Researcher: A leucine in an acidic loop stands out at this site, touched by all three binding loops (CDRs) of the starting nanobody. The target is a Sel1 repeat family protein from Pseudomonadota.

Target: MPTYALLFALLFPASVHAQDGQDESDLSYKAYVHSDKRIKCLYGYAADKTGDHAAAVAIFEDCIRRWNDVYSMIWLAQLYETGVGVPKDLAQATALMRRGAHTNDDAAYARLARYHYGVALAEGRGTPQDIAQAKTWLRQAAQEGMREAGDYLDRLESAAP

Starting nanobody: QGQLVESGGGLVQPGGSLRLSCADAGDTFFIRTLAWYRQAPGKERELVARINIDGSTKYADFVKGRFTISRDNAKSTLYLQMNSLKPEDTAMYYCARRLPFGKKKSKRYWGQGTRVTVSA

A model of the two together, with the target as the first chain:
């Protein structure tokens, strides 16, 4: 006799008799789009990774509007590069990296945006190719401690005629 | 997975007060929705109160202003202040944590519970 009853019980052991009440609207990422608490920007990432891409985009956009949030610029740019939650748009992605690159605070994320903008310039991705400007941004990111920027700059300079 | 550890339960007379604590050893406490649930014998586990990362709260109707949920992210600790306790508040009290929902409901993670007994 197969033990399907036992396997069925194991498949539903988290089937708990817990009730959250009737209103679960505060448990969706969509509920935080208009929150005035900057910590919500972390929920933009979580919404994207759990499949609510529309909420992710909306949260990142609000974070950028309210706080010039470079973390949100980086993630929203990635959504534009892949066409997830928004139509694919490399120009828009690169514009977000450019905006992040010019941000003087939030140094860890601004440095990362400078790297990505530099790479976009070097490859002509979403912007006309500009190797000289790419080197300037990559050098700044490398000076700020971003090893990947230095490695890319070395490869770019080694490949130059 | 960090463990949730409740404390502060015990025996109390009607009208009394207790403060429950829930320590979370995990390093992602600050991004989680946190909640207290309770379960009396023979009944379903039911929400008592929920607190979100932005500080917004939701209370079950039976709370009627008697309980206050709060969180201290620096100490990774969730609290429930229970005032004006009644015999029907007698239950095992559990803390829980979860993330908000994307496409699917997130999993709840439970502590082991602390017992509250309200009797004369």

Modeller: That is target Leu27. Beside it, the target's Tyr29, Tyr32, Ile39 and Tyr43 offer a more hydrophobic, helical surface. Every structure and outcome here is computed, not measured. Swaps are always in the nanobody, and numbering runs sequentially along each chain, without an antibody scheme.

Researcher: By your best estimate, do tryptophan in place of Phe30 and serine in place of Phe101 strengthen, weaken or preserve binding?

Modeller: They strengthen it, by this estimate, giving the current lead. In CDR1, Phe30 rests on target Leu42, whereas tryptophan only grazes Ile39. In CDR3, serine gives up packing against target Glu24 and Leu27 and a backbone hydrogen bond to Tyr29, but keeps the one to Leu27. Binder Arg98 now meets that leucine, perhaps using the vacated room, though neither swap can be credited alone.

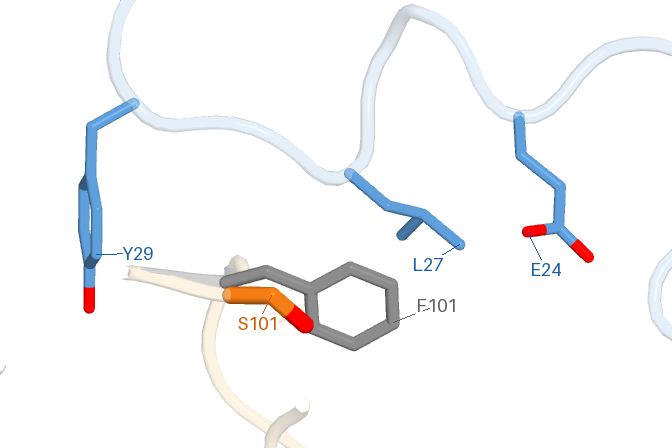
Serine (new, orange) in place of Phe101 (old, gray), with target Glu24, Leu27 and Tyr29 in blue. Here and below, any dashes link polar atoms that lie close in one sampled model; the text follows the consensus of the predictions, so the two can differ.

Researcher: Any binding penalty from isoleucine in place of Arg98?

Modeller: Yes, a predicted penalty. Both side chains lie against target Leu27, but farther along CDR3, Pro100 loses target Ser28 and Lys103 loses its backbone bond to target Thr50. Arginine's long, flexible chain may support the loop better than a branched one.

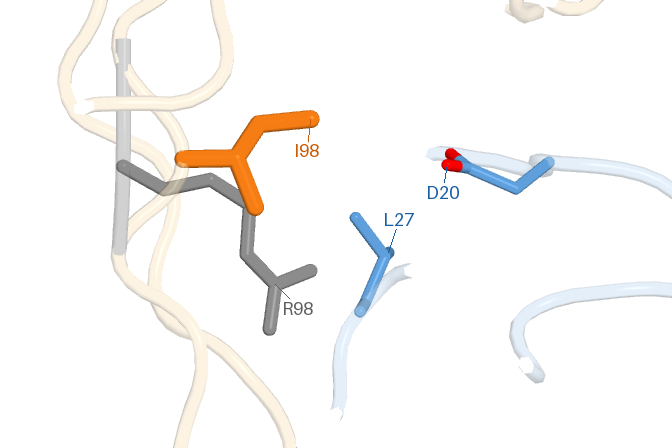
Isoleucine in place of Arg98, with target Asp20 and Leu27.

Researcher: Phenylalanine in place of Ile53 and tryptophan in place of Arg98: keep or toss, binding-wise?

Modeller: Toss; predicted binding worsens sharply. Ile53, in CDR2, nestles among target Tyr32, Ile39 and Tyr43, while Arg98 covers target Leu27. Bulky rings might crowd either spot, but the variant cannot be placed reliably, so its contacts are unknown.

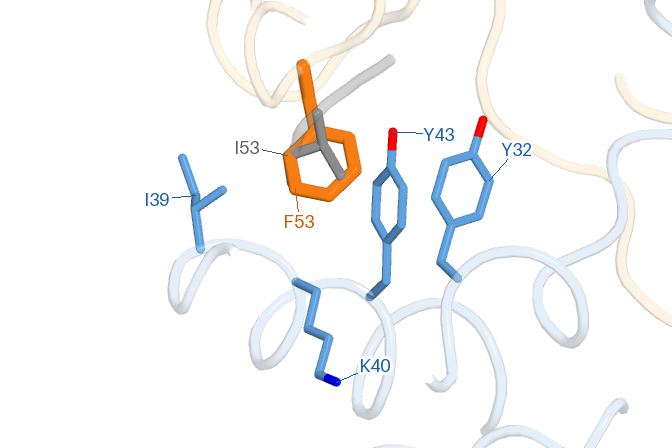
Phenylalanine in place of Ile53, with target Tyr32, Ile39, Lys40 and Tyr43.

Researcher: In the computational model, do histidine in place of Arg32 and tryptophan in place of Arg50 tighten or loosen the complex?

Modeller: They loosen the modelled complex greatly, leaving no dependable arrangement. Arg32 in CDR1 only brushes target Tyr43. Arg50 in CDR2 forms a salt bridge with target Asp26, hydrogen-bonds to the backbone of Asp20 and Asp23, and leans on Leu27. Losing that charge beside an acidic loop is a plausible cause, although the two swaps are not separated.

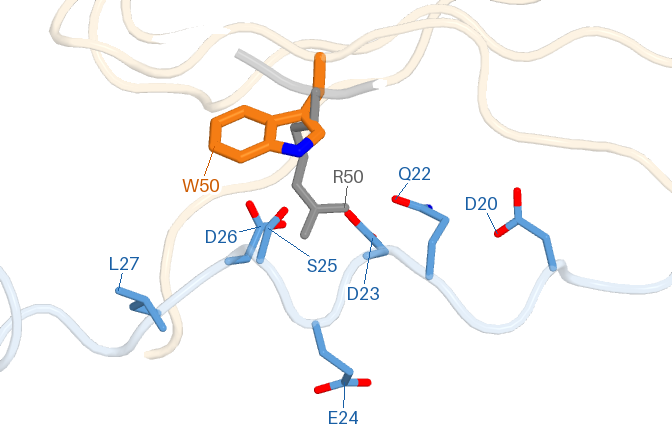
Tryptophan in place of Arg50, with target residues including Asp20, Asp23, Asp26 and Leu27.

Researcher: What do asparagine in place of Arg98 and tyrosine in place of Ser101 do to binding?

Modeller: They weaken predicted binding severely. Both original residues hold target Leu27, one by packing and the other through the backbone. Asparagine has less reach and tyrosine restores a ring at 101, but without a trustworthy structure either explanation is conjecture.

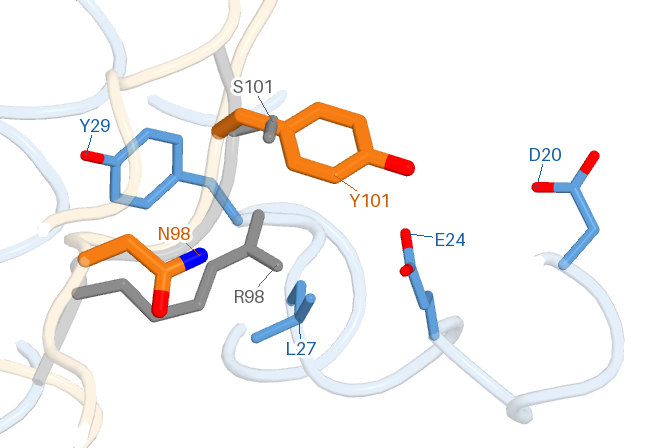
Tyrosine in place of Ser101 and asparagine in place of Arg98, with target Asp20, Glu24, Leu27 and Tyr29.

Researcher: What is your best estimate for methionine in place of Ile53 with leucine in place of Pro100?

Modeller: Much weaker binding, by this estimate. Pro100 fits against target Leu27, Ser28, Tyr29 and Tyr43; leucine trades Ser28 for Tyr32. Methionine loses target Tyr32 while adding a backbone hydrogen bond to Tyr43. Binder Ile31 and Ser101 both lose backbone bonds to the target, suggesting that the longer side chains displace their neighbours.

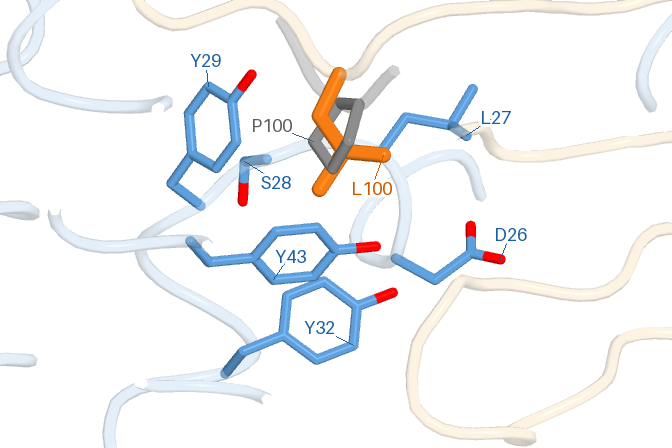
Leucine in place of Pro100, with target Leu27, Ser28, Tyr29, Tyr32 and Tyr43.

Researcher: Any binding penalty from valine in place of Thr33 and isoleucine in place of Pro100?

Modeller: Yes, a large predicted penalty. Valine, in CDR1, turns a glancing contact with target Leu27 into packing, and isoleucine keeps proline's partners. Yet the nanobody shifts. Its framework Tyr37 leaves target Ala18 and Asp20 for Asp23, and its Ile31 loses the bond to target Tyr43. New CDR3 contacts with target Glu24 and Thr50 apparently do not compensate.

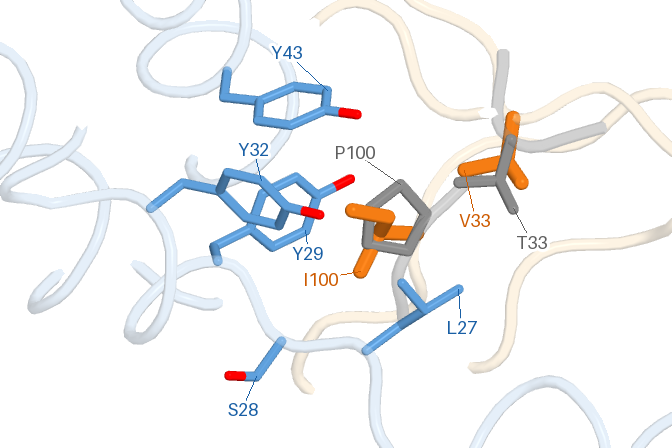
Isoleucine in place of Pro100 and valine in place of Thr33, with target Leu27, Ser28, Tyr29, Tyr32 and Tyr43.

Researcher: Tryptophan in place of Pro100: keep or toss?

Modeller: Toss; expected binding falls steeply, and no credible complex emerges. Proline is compact and restrains a backbone that hydrogen-bonds to target Tyr29. Tryptophan removes that restraint and probably overfills the space between target Leu27 and the tyrosines.

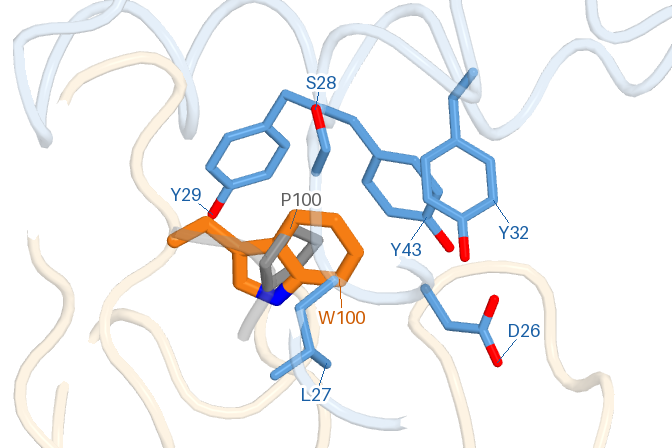
Tryptophan in place of Pro100, with target Leu27, Ser28, Tyr29, Tyr32 and Tyr43.

Researcher: Do tyrosine in place of Leu99 and leucine in place of Pro100 tighten or loosen the modelled complex?

Modeller: They loosen it in the model. Leu99 skims target Tyr29 and Tyr43, while its replacement finds no lasting partner. Leucine at 100 reaches target Tyr32 but drops the backbone bond to Tyr29, and binder Ile53 loses its own contact with Tyr32. The added packing seems to come at a neighbour's expense.

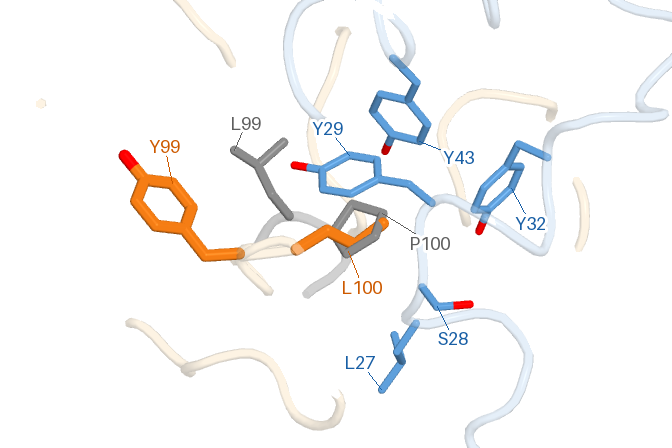
Leucine in place of Pro100 and tyrosine in place of Leu99, with target Leu27, Tyr29, Tyr32 and Tyr43.

Researcher: What do isoleucine in place of Asp54 and glycine in place of Ser101 do to binding?

Modeller: They weaken computed binding. Isoleucine, in CDR2, retains target Tyr32 and Lys37 and adds Ser35, and glycine preserves the backbone bond to target Leu27. Binder Asn52 lets go of target Asp26. A greasy side chain in polar surroundings or a floppier CDR3 could be responsible.

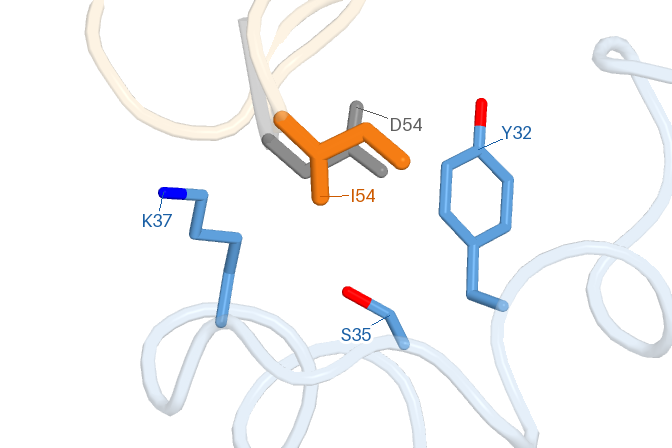
Isoleucine in place of Asp54, with target Tyr32, Ser35 and Lys37.

Researcher: Would you estimate that leucine in place of Ile53 and serine in place of Arg98 strengthen, weaken or preserve binding?

Modeller: They weaken it greatly, by this estimate. Leucine branches differently and may fit target Tyr32, Ile39 and Tyr43 less well, while serine may fall short of target Leu27. The variant's position is too uncertain to check either idea.

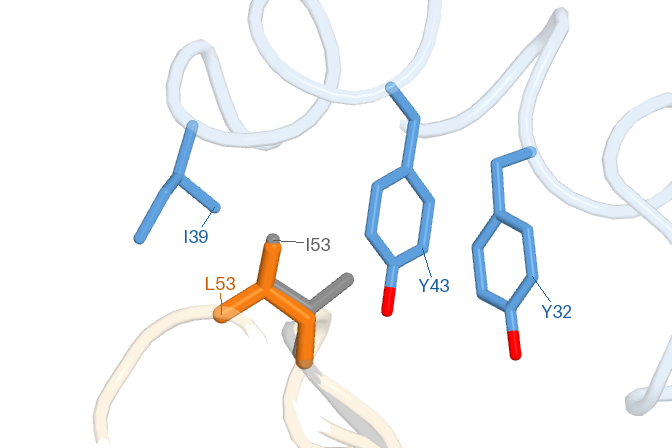
Leucine in place of Ile53, overlaid on the earlier design's pose, with target Tyr32, Ile39 and Tyr43.

Researcher: Any binding penalty from histidine in place of Arg50?

Modeller: Yes, a heavy predicted penalty, with no convincing bound structure. Histidine is shorter and mostly neutral, so it probably cannot pair with target Asp26 while reaching the backbone of Asp20 and Asp23. Here the loss traces to position 50 alone.

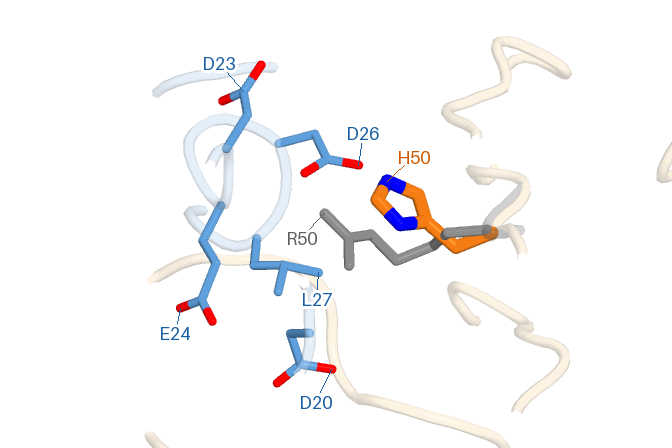
Histidine in place of Arg50, overlaid on the earlier design's pose, with target Asp20, Asp23, Asp26 and Leu27.

Researcher: Glycine in place of Ser56: keep or toss?

Modeller: Keep; predicted binding improves, and this becomes the current lead. Neither residue makes lasting contact with the target. Binder Trp30 and Ile31 settle against target Ile39, but Asn52 loses hydrogen bonds to target Asp26 and Tyr32, and Asp54 approaches the like charge of target Asp36. These contacts do not readily explain the gain; glycine may ease a turn in CDR2.

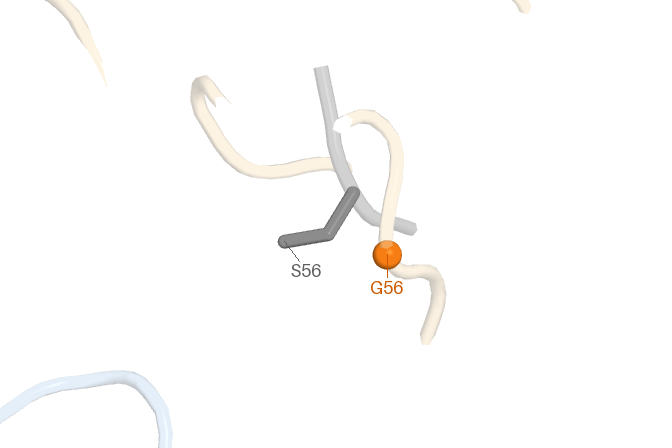
Glycine in place of Ser56, with no target residue near enough to draw.

Researcher: Do proline in place of Trp30 and arginine in place of Asn52 tighten or loosen the complex?

Modeller: They loosen the modelled complex drastically. In the current lead, Trp30 touches target Ile39 and Asn52, in CDR2, touches target Tyr32. Arginine might not fit, or proline might bend CDR1, but there is no reliable geometry to tell which.

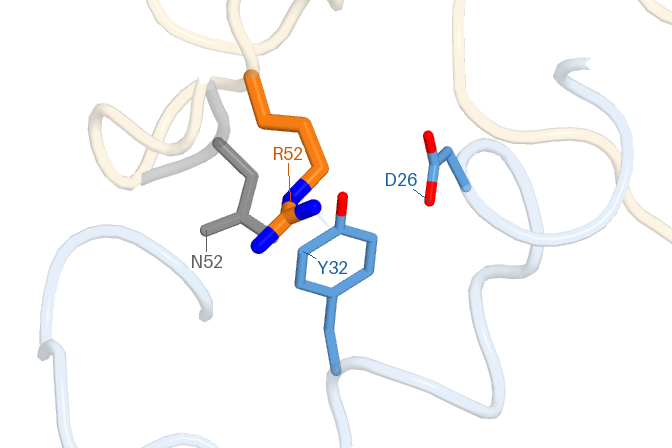
Arginine in place of Asn52, with target Asp26 and Tyr32.

Researcher: What does asparagine in place of Lys103 do to binding?

Modeller: Nothing notable; predicted binding holds steady, so lysine stays. Both residues bond backbone to backbone with target Thr50 and rest against Gly51. Asparagine adds a hydrogen bond to that glycine's backbone without evident benefit, suggesting this CDR3 position works mainly through its main chain.

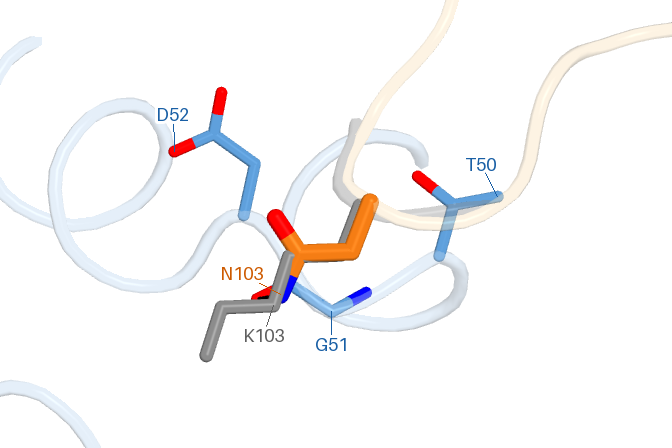
Asparagine in place of Lys103, with the old binder overlaid on the new pose beside target Thr50, Gly51 and Asp52.

Researcher: Could you give me your best estimate for aspartate in place of Thr28 with proline in place of Trp30?

Modeller: Stronger binding, by this estimate, and both join the current lead. Position 28 has no stable target contact before or after, and proline only grazes target Ile39, where tryptophan packs. Binder Ile31, Ile53 and Lys58 gain packing against target Leu42, Ile39 and Asp23, respectively. The pair may reshape CDR1 helpfully. Since proline is tolerated here, arginine at 52 looks the likelier cause of the earlier loss.

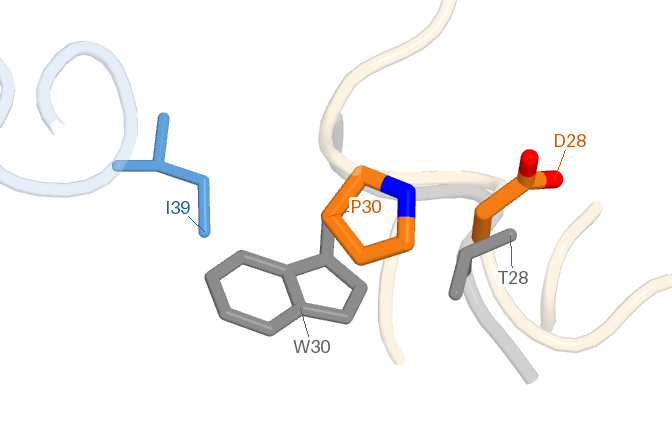
Proline in place of Trp30 and aspartate in place of Thr28, with target Ile39.

Researcher: Which design is best overall?

Modeller: The one carrying Asp28, Pro30, Gly56 and Ser101. It is predicted to bind far better than the start, with a confidently modelled interface.

Final nanobody: QGQLVESGGGLVQPGGSLRLSCADAGDDFPIRTLAWYRQAPGKERELVARINIDGGTKYADFVKGRFTISRDNAKSTLYLQMNSLKPEDTAMYYCARRLPSGKKKSKRYWGQGTRVTVSA

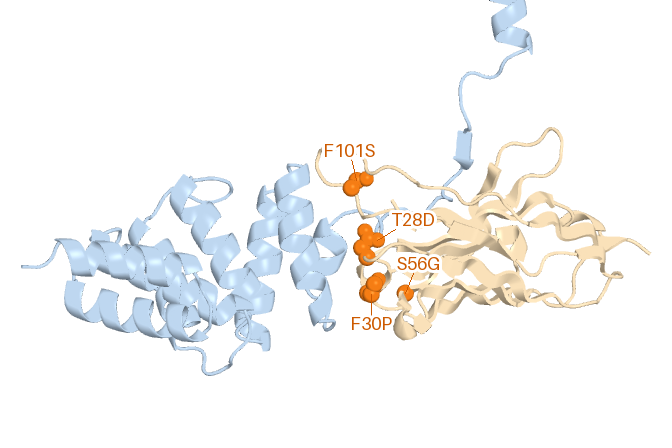
The whole final complex, with the target pale blue, the binder pale orange and side chains that differ from the start as orange spheres.

Researcher: What does this target want from a binder?

Modeller: The predictions favor long, positive side chains along the acidic loop: binder Arg50 at target Asp26, and Arg98 against target Leu27. Binder Lys58 and Arg108 add salt bridges, while framework Tyr37, Arg45, Leu47 and Trp110 hold the target from Val16 to Asp20, though no trial varies those six.

On the helical surface, they favor moderately sized hydrophobic residues: binder Ile31, Ile53 and Pro100. Ile31 is untested, however, and Ile53 changes only in pairs. Binder positions 101 and 103 supply backbone bonds, with serine suiting the first and lysine or asparagine the second. At the edges, the predictions favor Gly56 and the pairing of Asp28 with Pro30, possibly for loop shape.

They argue against replacing Arg50 or Arg98, enlarging Pro100 and, more tentatively, putting arginine at 52 or altering Ile53. Extra hydrophobic contact is not expected to help if it costs the backbone hydrogen bonds around it.